Designing a minibinder for a Pseudomonas ANTAR response regulator

The target is an ANTAR domain-containing response regulator from Pseudomonas, possibly just one domain of it.

Target sequence: EDTLPALDGCFAAIVELEHFASPATLARLEAAGVPLIALTAHETLSQIQRAIELGVTALLNKPITQGSVYTTLMMAIGLRARLAEANRQQAALARRVEAGPLLARTLARLMVERTLTEQQAYEQLRELSMRLNRSVEALCAEFEVDRLGADPRQERQR

Starting binder, 65 residues: GHIEVRIFPPPNMFLLLIFPAQAKKRMKKLERFVRKFARILAKILGKPPEEVKFIILEVEEDDEN

Predicted starting complex, target first:
Amino acid sequence: EDTLPALDGCFAAIVELEHFASPATLARLEAAGVPLIALTAHETLSQIQRAIELGVTALLNKPITQGSVYTTLMMAIGLRARLAEANRQQAALARRVEAGPLLARTLARLMVERTLTEQQAYEQLRELSMRLNRSVEALCAEFEVDRLGADPRQERQR
Amino acid sequence: GHIEVRIFPPPNMFLLLIFPAQAKKRMKKLERFVRKFARILAKILGKPPEEVKFIILEVEEDDEN
């Protein structure tokens, strides 16, 4: 990044809102999970709307006080933590939703390519899962991108 | 006390202060703001003020708001 330092260790970003014109910078900070706090001297409706459009987490009015800094930081950090947890949970759910169709496609491929019944194809996947100490979902994903190719046992039988 | 706000700051903590170029012309005010913010945050975190670090980033500004 030409303008951004390494973000490892960044507790929060405080953005002077007046005359700010670098929304891409804020987007990169948001993607990194950094709480964004807008700093303004005048809390007007247009400044609040501007902060929302920029994706900031919270707004802090000048002059700062111990109370305003405490409240603003705690809320911004807490909200970013909740968003990060929600994103992790959403990704896990998406993987679970995709597991069924992925398994079905892999089984169909094995049934056709190896002349197997569905039960036989599933047992081959389970056997491979135990042998390689990998989940059936992971094996199916690799079959989809053709990383595993043919079953080693069936290949040797030829 | 019985209620404690849970704060999980990263190791080597710092804050990024982002300002438009015109703020450079008011370096004395910026320095005062940084010192005040650092003092407040240090009190909140239970650290000496000198352990609150800032990285200051200048960005392009918009002439029309």

The starting binder lays its second strand along the target, where L16 and I18 form backbone hydrogen bonds with target A12, I14 and E16. Binder F14, in the preceding loop, extends this pairing to target G9 and F11. The binder's second helix sets F33, F37, I40 and I44 against a largely hydrophobic patch around target I64 and V69. All structures and outcomes here come from computation, not from laboratory measurement.

Each trial makes replacements in the incumbent, the best binder so far.

1. What do F33E and F37L in the second helix do, together with N65E at the C-terminus? Prediction: Binding is reduced, and the starting design remains the incumbent. The variant has no reliable pose. Binder F33 normally touches target L39 and I64, and F37 meets target I14, I64 and V69, so a charge and a smaller side chain may suit this nonpolar surface poorly.

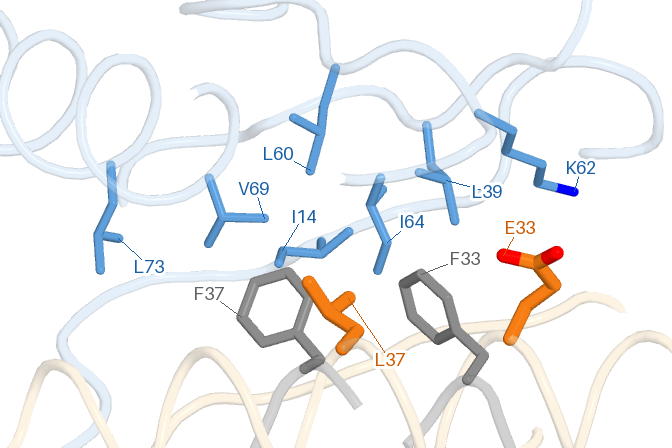
F37L and F33E, with old side chains gray and new ones orange, near target I14, L39, I64 and V69 in blue. Dashes in these pictures mark polar contacts in a single prediction; the text goes by what most predictions agree on, which may be fewer bonds.

2. How does the binder fare with V34I and A38S in the second helix? Prediction: Binding is improved, and this becomes the incumbent. Neither position steadily touches the target, before or after. Binder F33 gains target I14, and binder L41 gains target F11 as binder L15 loses it, suggesting an indirect effect on how the helix sits.

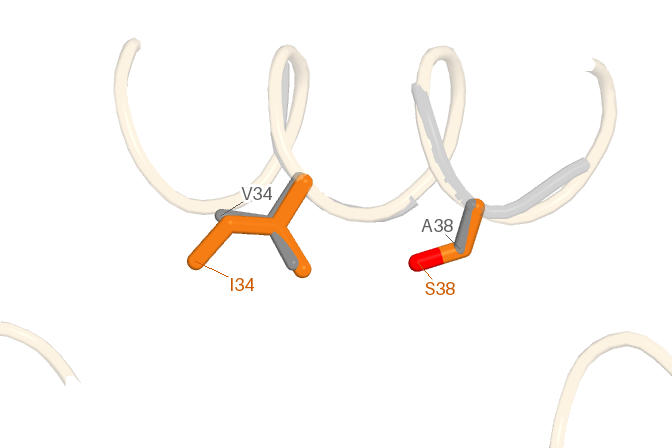
V34I and A38S, with no target residue near enough to draw.

3. What follows from P20H in the second strand, F37I in the second helix and D62W in the tail? Prediction: Affinity is expected to fall. Binder H20 keeps target H19 but loses E16, while I37 retains only target I64. The new contacts of binder W62 with target S22 and P23 apparently do not make up for the thinner packing.

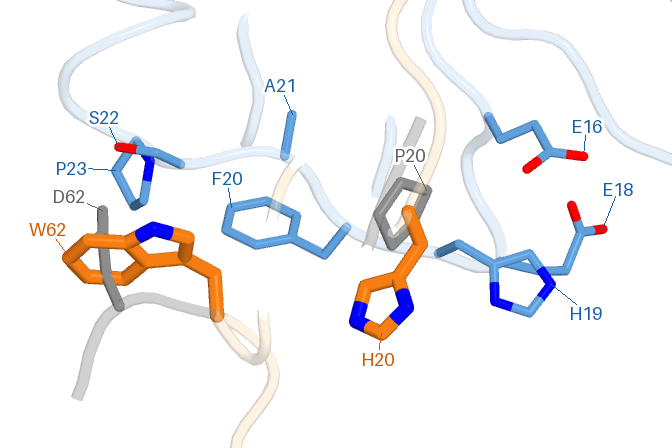
P20H and D62W beside target E16, H19, S22 and P23.

4. What is the effect of I3V and F54Q, in the first and third strands, with D62I? Prediction: Binding is reduced. The shorter binder V3 no longer reaches target R82 and E85, and positions 54 and 62 give up faint contacts. The pose also shifts, taking binder I7 off target F11 and M74, so the cause may be spread across the interface.

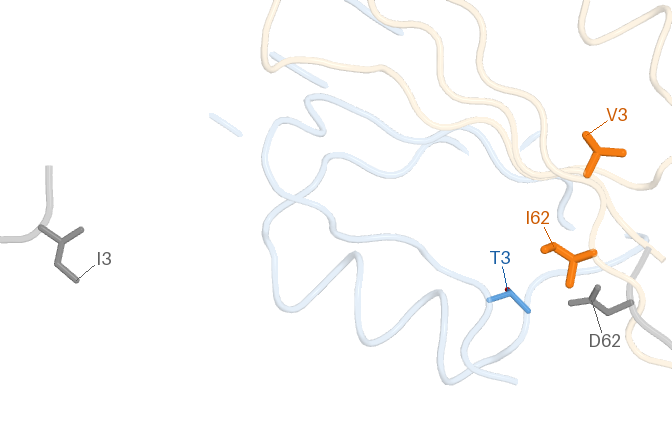
D62I and I3V with target T3, the old binder overlaid on the new pose.

5. How do F33Y, K36R and F54L compare with the incumbent? Prediction: They are expected to reduce affinity. Binder Y33 only grazes target K62, whereas phenylalanine rests against target I14, L39 and I64; the added hydroxyl may fit poorly there. Binder R36 keeps the hydrogen bond to the target I64 backbone but loses the packing, and L54 has no lasting contact.

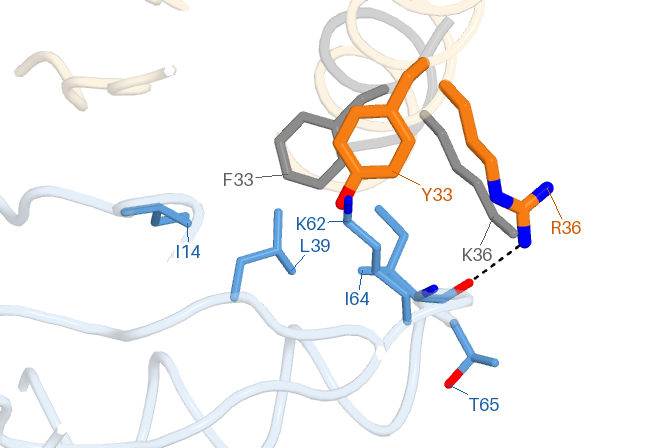
F33Y and K36R near target I14, L39, K62 and I64.

6. What happens with F14V, F37K and F54W? Prediction: Binding is greatly reduced, with no dependable placement on the target. Valine removes the binder ring that lies against target G9 and C10, and lysine brings a charge to a position facing target I14, I64 and V69. Either could be costly, but the trial cannot separate the three replacements.

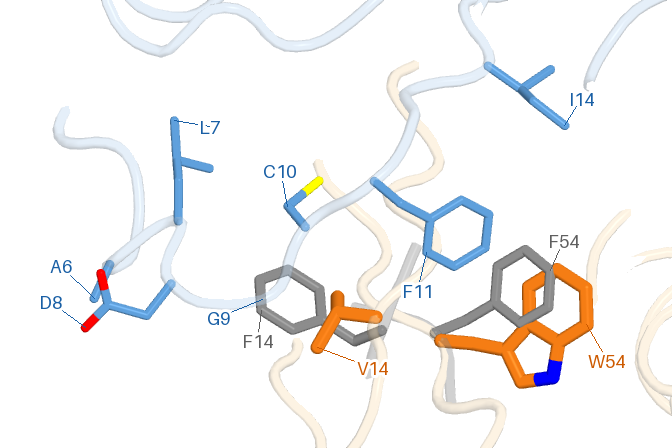
F14V and F54W with target G9, C10, F11 and I14.

7. Where do F33H, I40Y and F54Y leave the design? Prediction: They are expected to enhance affinity, giving a new incumbent. The pose shifts: binder H33 now lies against target I64, T65, Q66 and V69, the patch formerly covered by binder I40, while Y40 meets target Y70. Binder Y54 has no steady contact, but L15 gains target F11, A12 and I14. The benefit plausibly comes from this rearrangement as a whole.

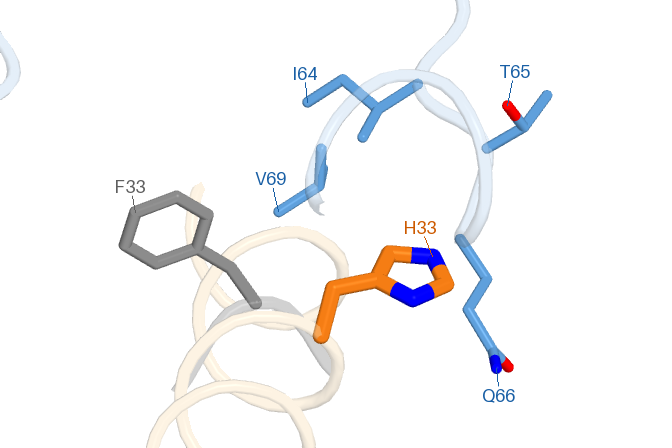
F33H with target I64, T65, Q66 and V69, the old binder overlaid on the new pose.

8. What comes of F14N in the loop and L30Y in the second helix? Prediction: Binding drops sharply, and the pose becomes uncertain. Polar asparagine may be a poor substitute for the ring against target G9 and C10, and tyrosine may be too bulky where binder L30 meets target I64.

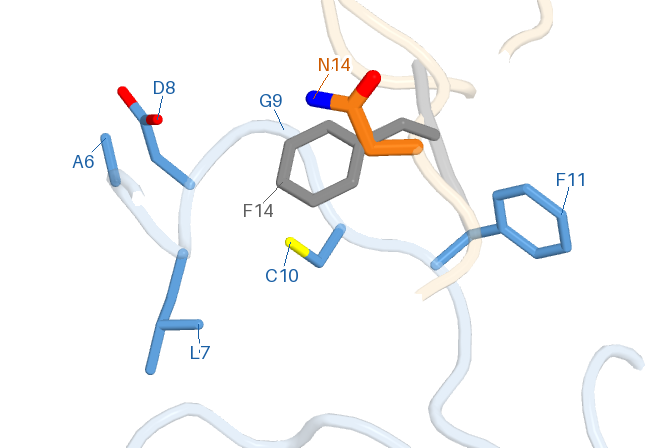
F14N beside target G9, C10 and F11.

9. What do H2R and E4D in the first strand do alongside L30V? Prediction: Binding is essentially unchanged, so the incumbent stays. Binder R2 makes no steady contact, and D4 lacks the close approach of E4 to the like-charged target D2. Binder V30 keeps target I64 and adds L39, suggesting that a smaller hydrophobic side chain is tolerated here.

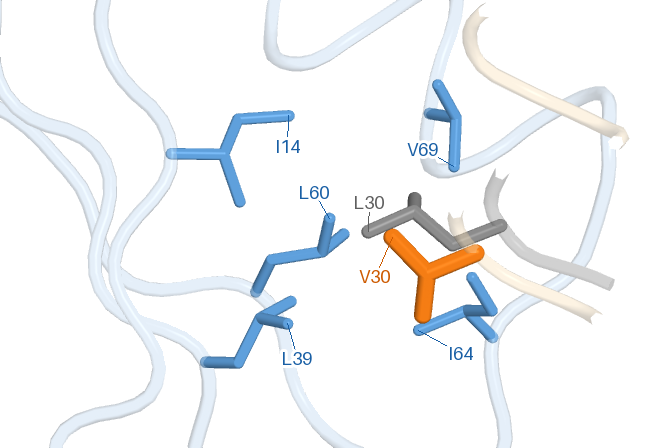
L30V near target L39 and I64.

10. How does the design respond to L17F and V59I in the strands, plus Q22I in the first helix? Prediction: A large loss of affinity is expected. Binder F17 still touches target I14, I59 gains target A21, and I22 has no steady partner. The pose shifts, parting binder L15 from target L73 and binder L30 from target I64. Other contacts form, however, so the size of the loss is not clearly explained.

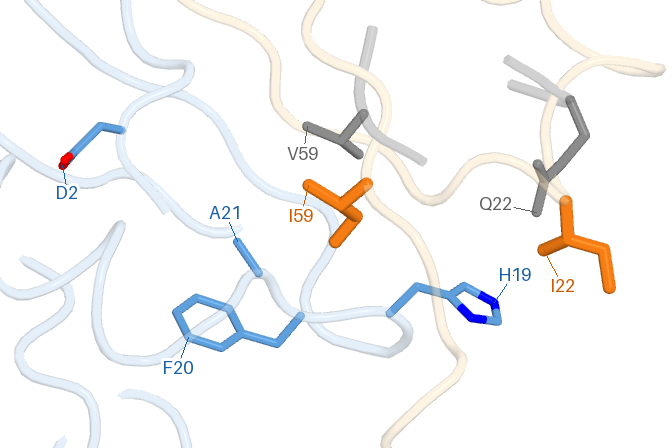
V59I and Q22I with target H19, F20 and A21.

11. What results from F14L, L15E and Q22D? Prediction: Binding is much reduced, and no trustworthy pose emerges. In the incumbent, binder L15 sits among target F11, A12, I14 and L73, where burying a carboxylate would probably be costly. Losing the neighbouring F14 ring may add to the damage.

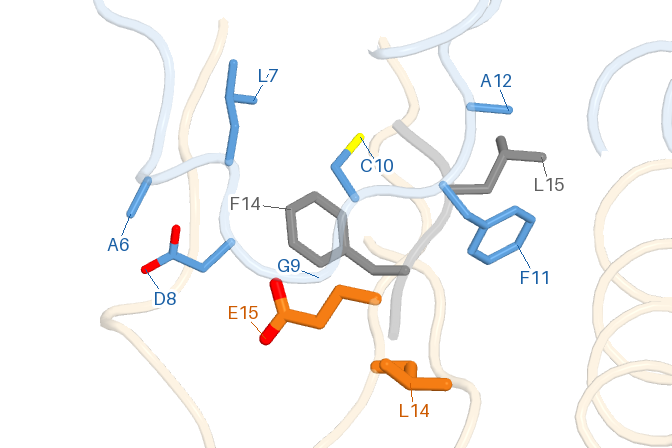
F14L and L15E near target G9, C10, F11 and A12, the variant overlaid on the earlier pose.

12. What about P11K, M13T and F14I, all in one loop? Prediction: These are expected to reduce affinity severely. Binder T13 gains a backbone hydrogen bond with target F11, and K11 grazes target G9, but position 14 loses its backbone bonds to both. In the shifted pose, binder L15 also leaves target F11, I14 and L73. The original loop may help hold the strand in place.

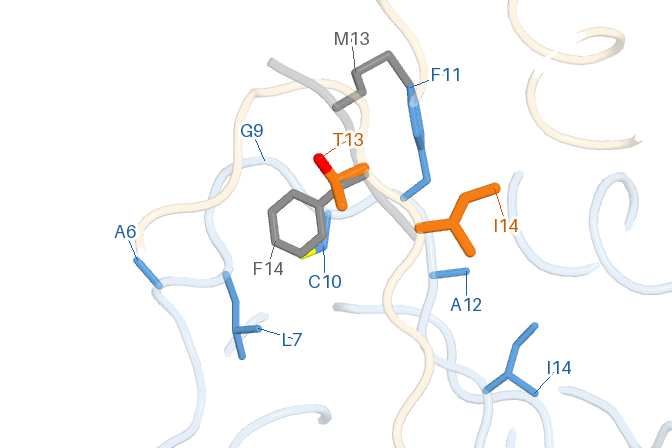
F14I and M13T beside target G9, C10, F11 and A12.

13. How do the loop replacements P11F and E61D fare with K36T? Prediction: Binding is strongly reduced. Binder K36 has a hydrogen bond with target Y70, whereas T36 only brushes target Q66 and Y70. The new phenylalanine finds no steady partner, and binder D61 rests on target H19. The lost bond and threonine's weaker helix preference may both contribute.

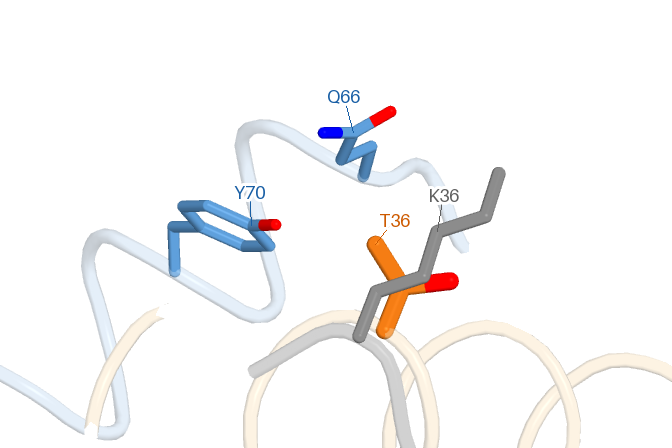
K36T with target Q66 and Y70.

14. What is the outcome of F14Y with L15W and F19V in the second strand? Prediction: Affinity falls steeply, and the binder cannot be placed reliably. Tyrosine and tryptophan may crowd the surface around target G9 to I14, while valine offers less than binder F19 to cover target I14, E16 and L39.

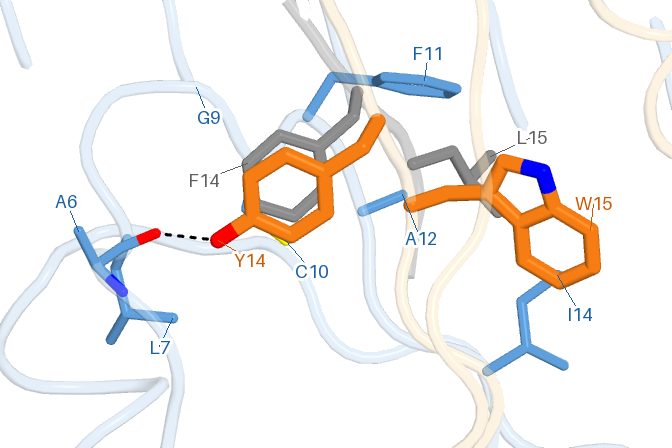
F14Y and L15W near target G9, F11, A12 and I14.

15. What happens when H2M, F37H and E61A are combined? Prediction: Binding is greatly reduced, leaving no credible pose. Binder H2 and E61 have little or no contact in the incumbent, but F37 nestles among target F11, Y70, L73, M74 and I77. A smaller, more polar ring there is the likeliest cause.

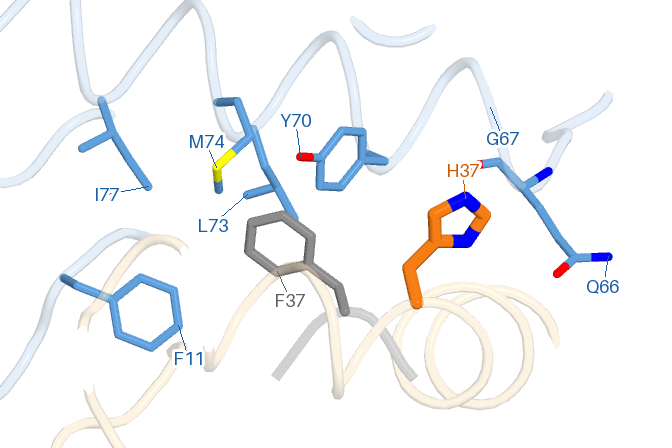
F37H among target F11, Y70, L73, M74 and I77.

16. What do H33F and Y40I, both reversions, do with L57E in the third strand? Prediction: Binding is improved, and the variant becomes the incumbent. The pose shifts, putting binder F33 against target L39, K62 and I64 and returning I40 to target I64, T65, Q66 and V69. Binder position 57 loses target L4, while binder H2, R6 and I18 gain hydrogen bonds with target S22, A6 and E16, respectively. No single replacement can take the credit.

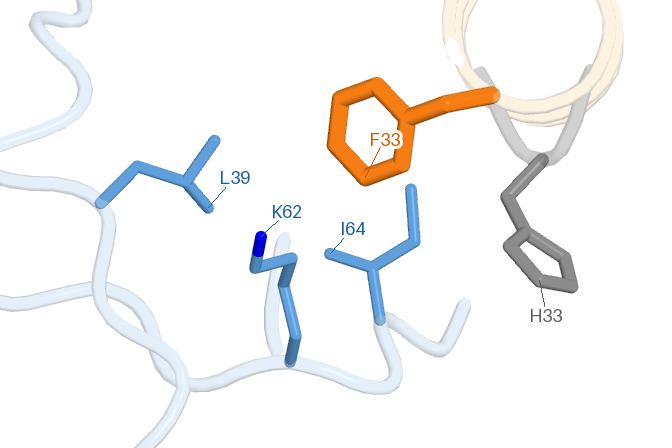
H33F with target L39, K62 and I64, the old binder overlaid on the new pose.

17. How does the binder do with F19L, F33W and F37R? Prediction: Much weaker binding is expected, and the pose is unresolved. Binder F37 now contacts target I14, L60, I64 and V69, a hydrophobic cluster unlikely to accommodate arginine. Added bulk at position 33 and loss of the ring against target E16 may also matter.

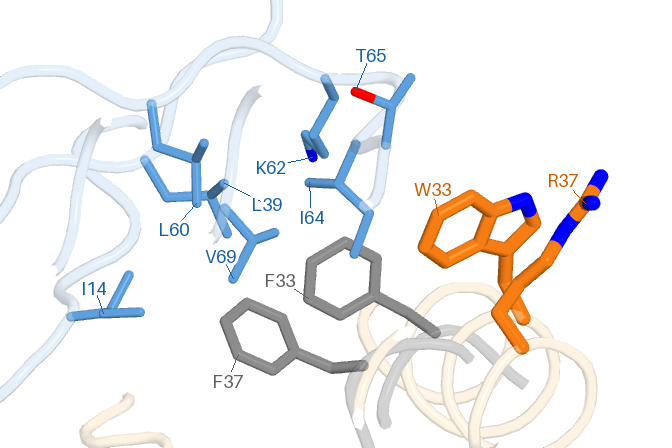
F33W and F37R near target I14, L39, L60 and I64, the variant overlaid on the earlier pose.

18. What follows from E4D, L16K and F33R? Prediction: Binding is sharply reduced, with no reliable pose. Charges replace binder L16, which lies against target A13 and L29, and binder F33, where arginine might also repel target K62. These seem likelier causes than E4D, which is tolerated in trial 9.

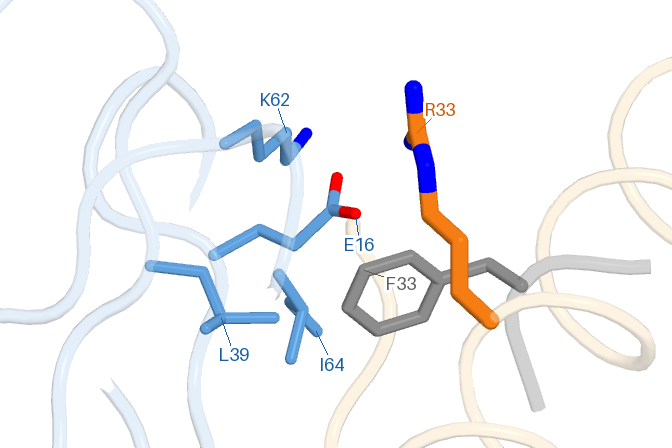
F33R beside target E16, L39, K62 and I64.

The best design is the incumbent from trial 16, with a confidently modelled interface and predicted binding greatly improved over the start. It carries V34I, A38S, F54Y and L57E. None of these steadily touches the target, so their benefit is presumably indirect.

Final sequence: GHIEVRIFPPPNMFLLLIFPAQAKKRMKKLERFIRKFSRILAKILGKPPEEVKYIIEEVEEDDEN

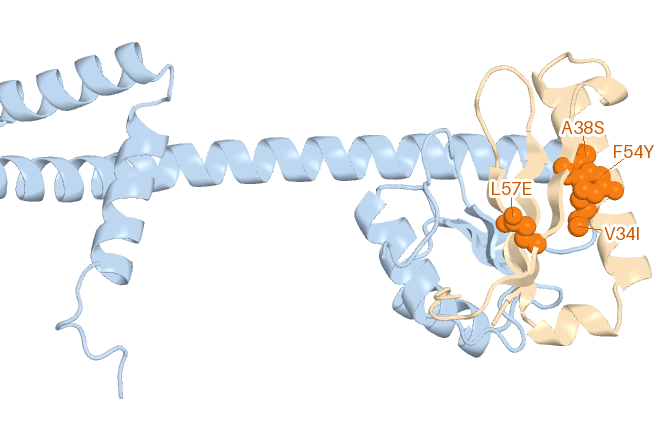
The final complex, with the target pale blue, the binder pale orange and side chains that differ from the start as orange spheres.

The predictions favor a binder that pairs its backbone with target G9, F11, A12, I14 and E16 through positions 14, 16 and 18, with aliphatic side chains from L15 to I18. They favor phenylalanine at binder positions 14, against the target's G9 loop, and 37, against target I14, L60, I64 and V69. Every variant altering either fares worse, though always with other replacements present.

On the binder's second helix, the preferred arrangement has hydrophobic F33, I40 and I44 around target I64 and V69, with K36 hydrogen bonding to the target I64 backbone; H33 with Y40 is workable in a shifted pose. The predictions argue against charges at binder positions 15, 16, 33 and 37, and against assuming that one aromatic ring can stand in for another. They favor keeping these contacts while varying positions outside the interface.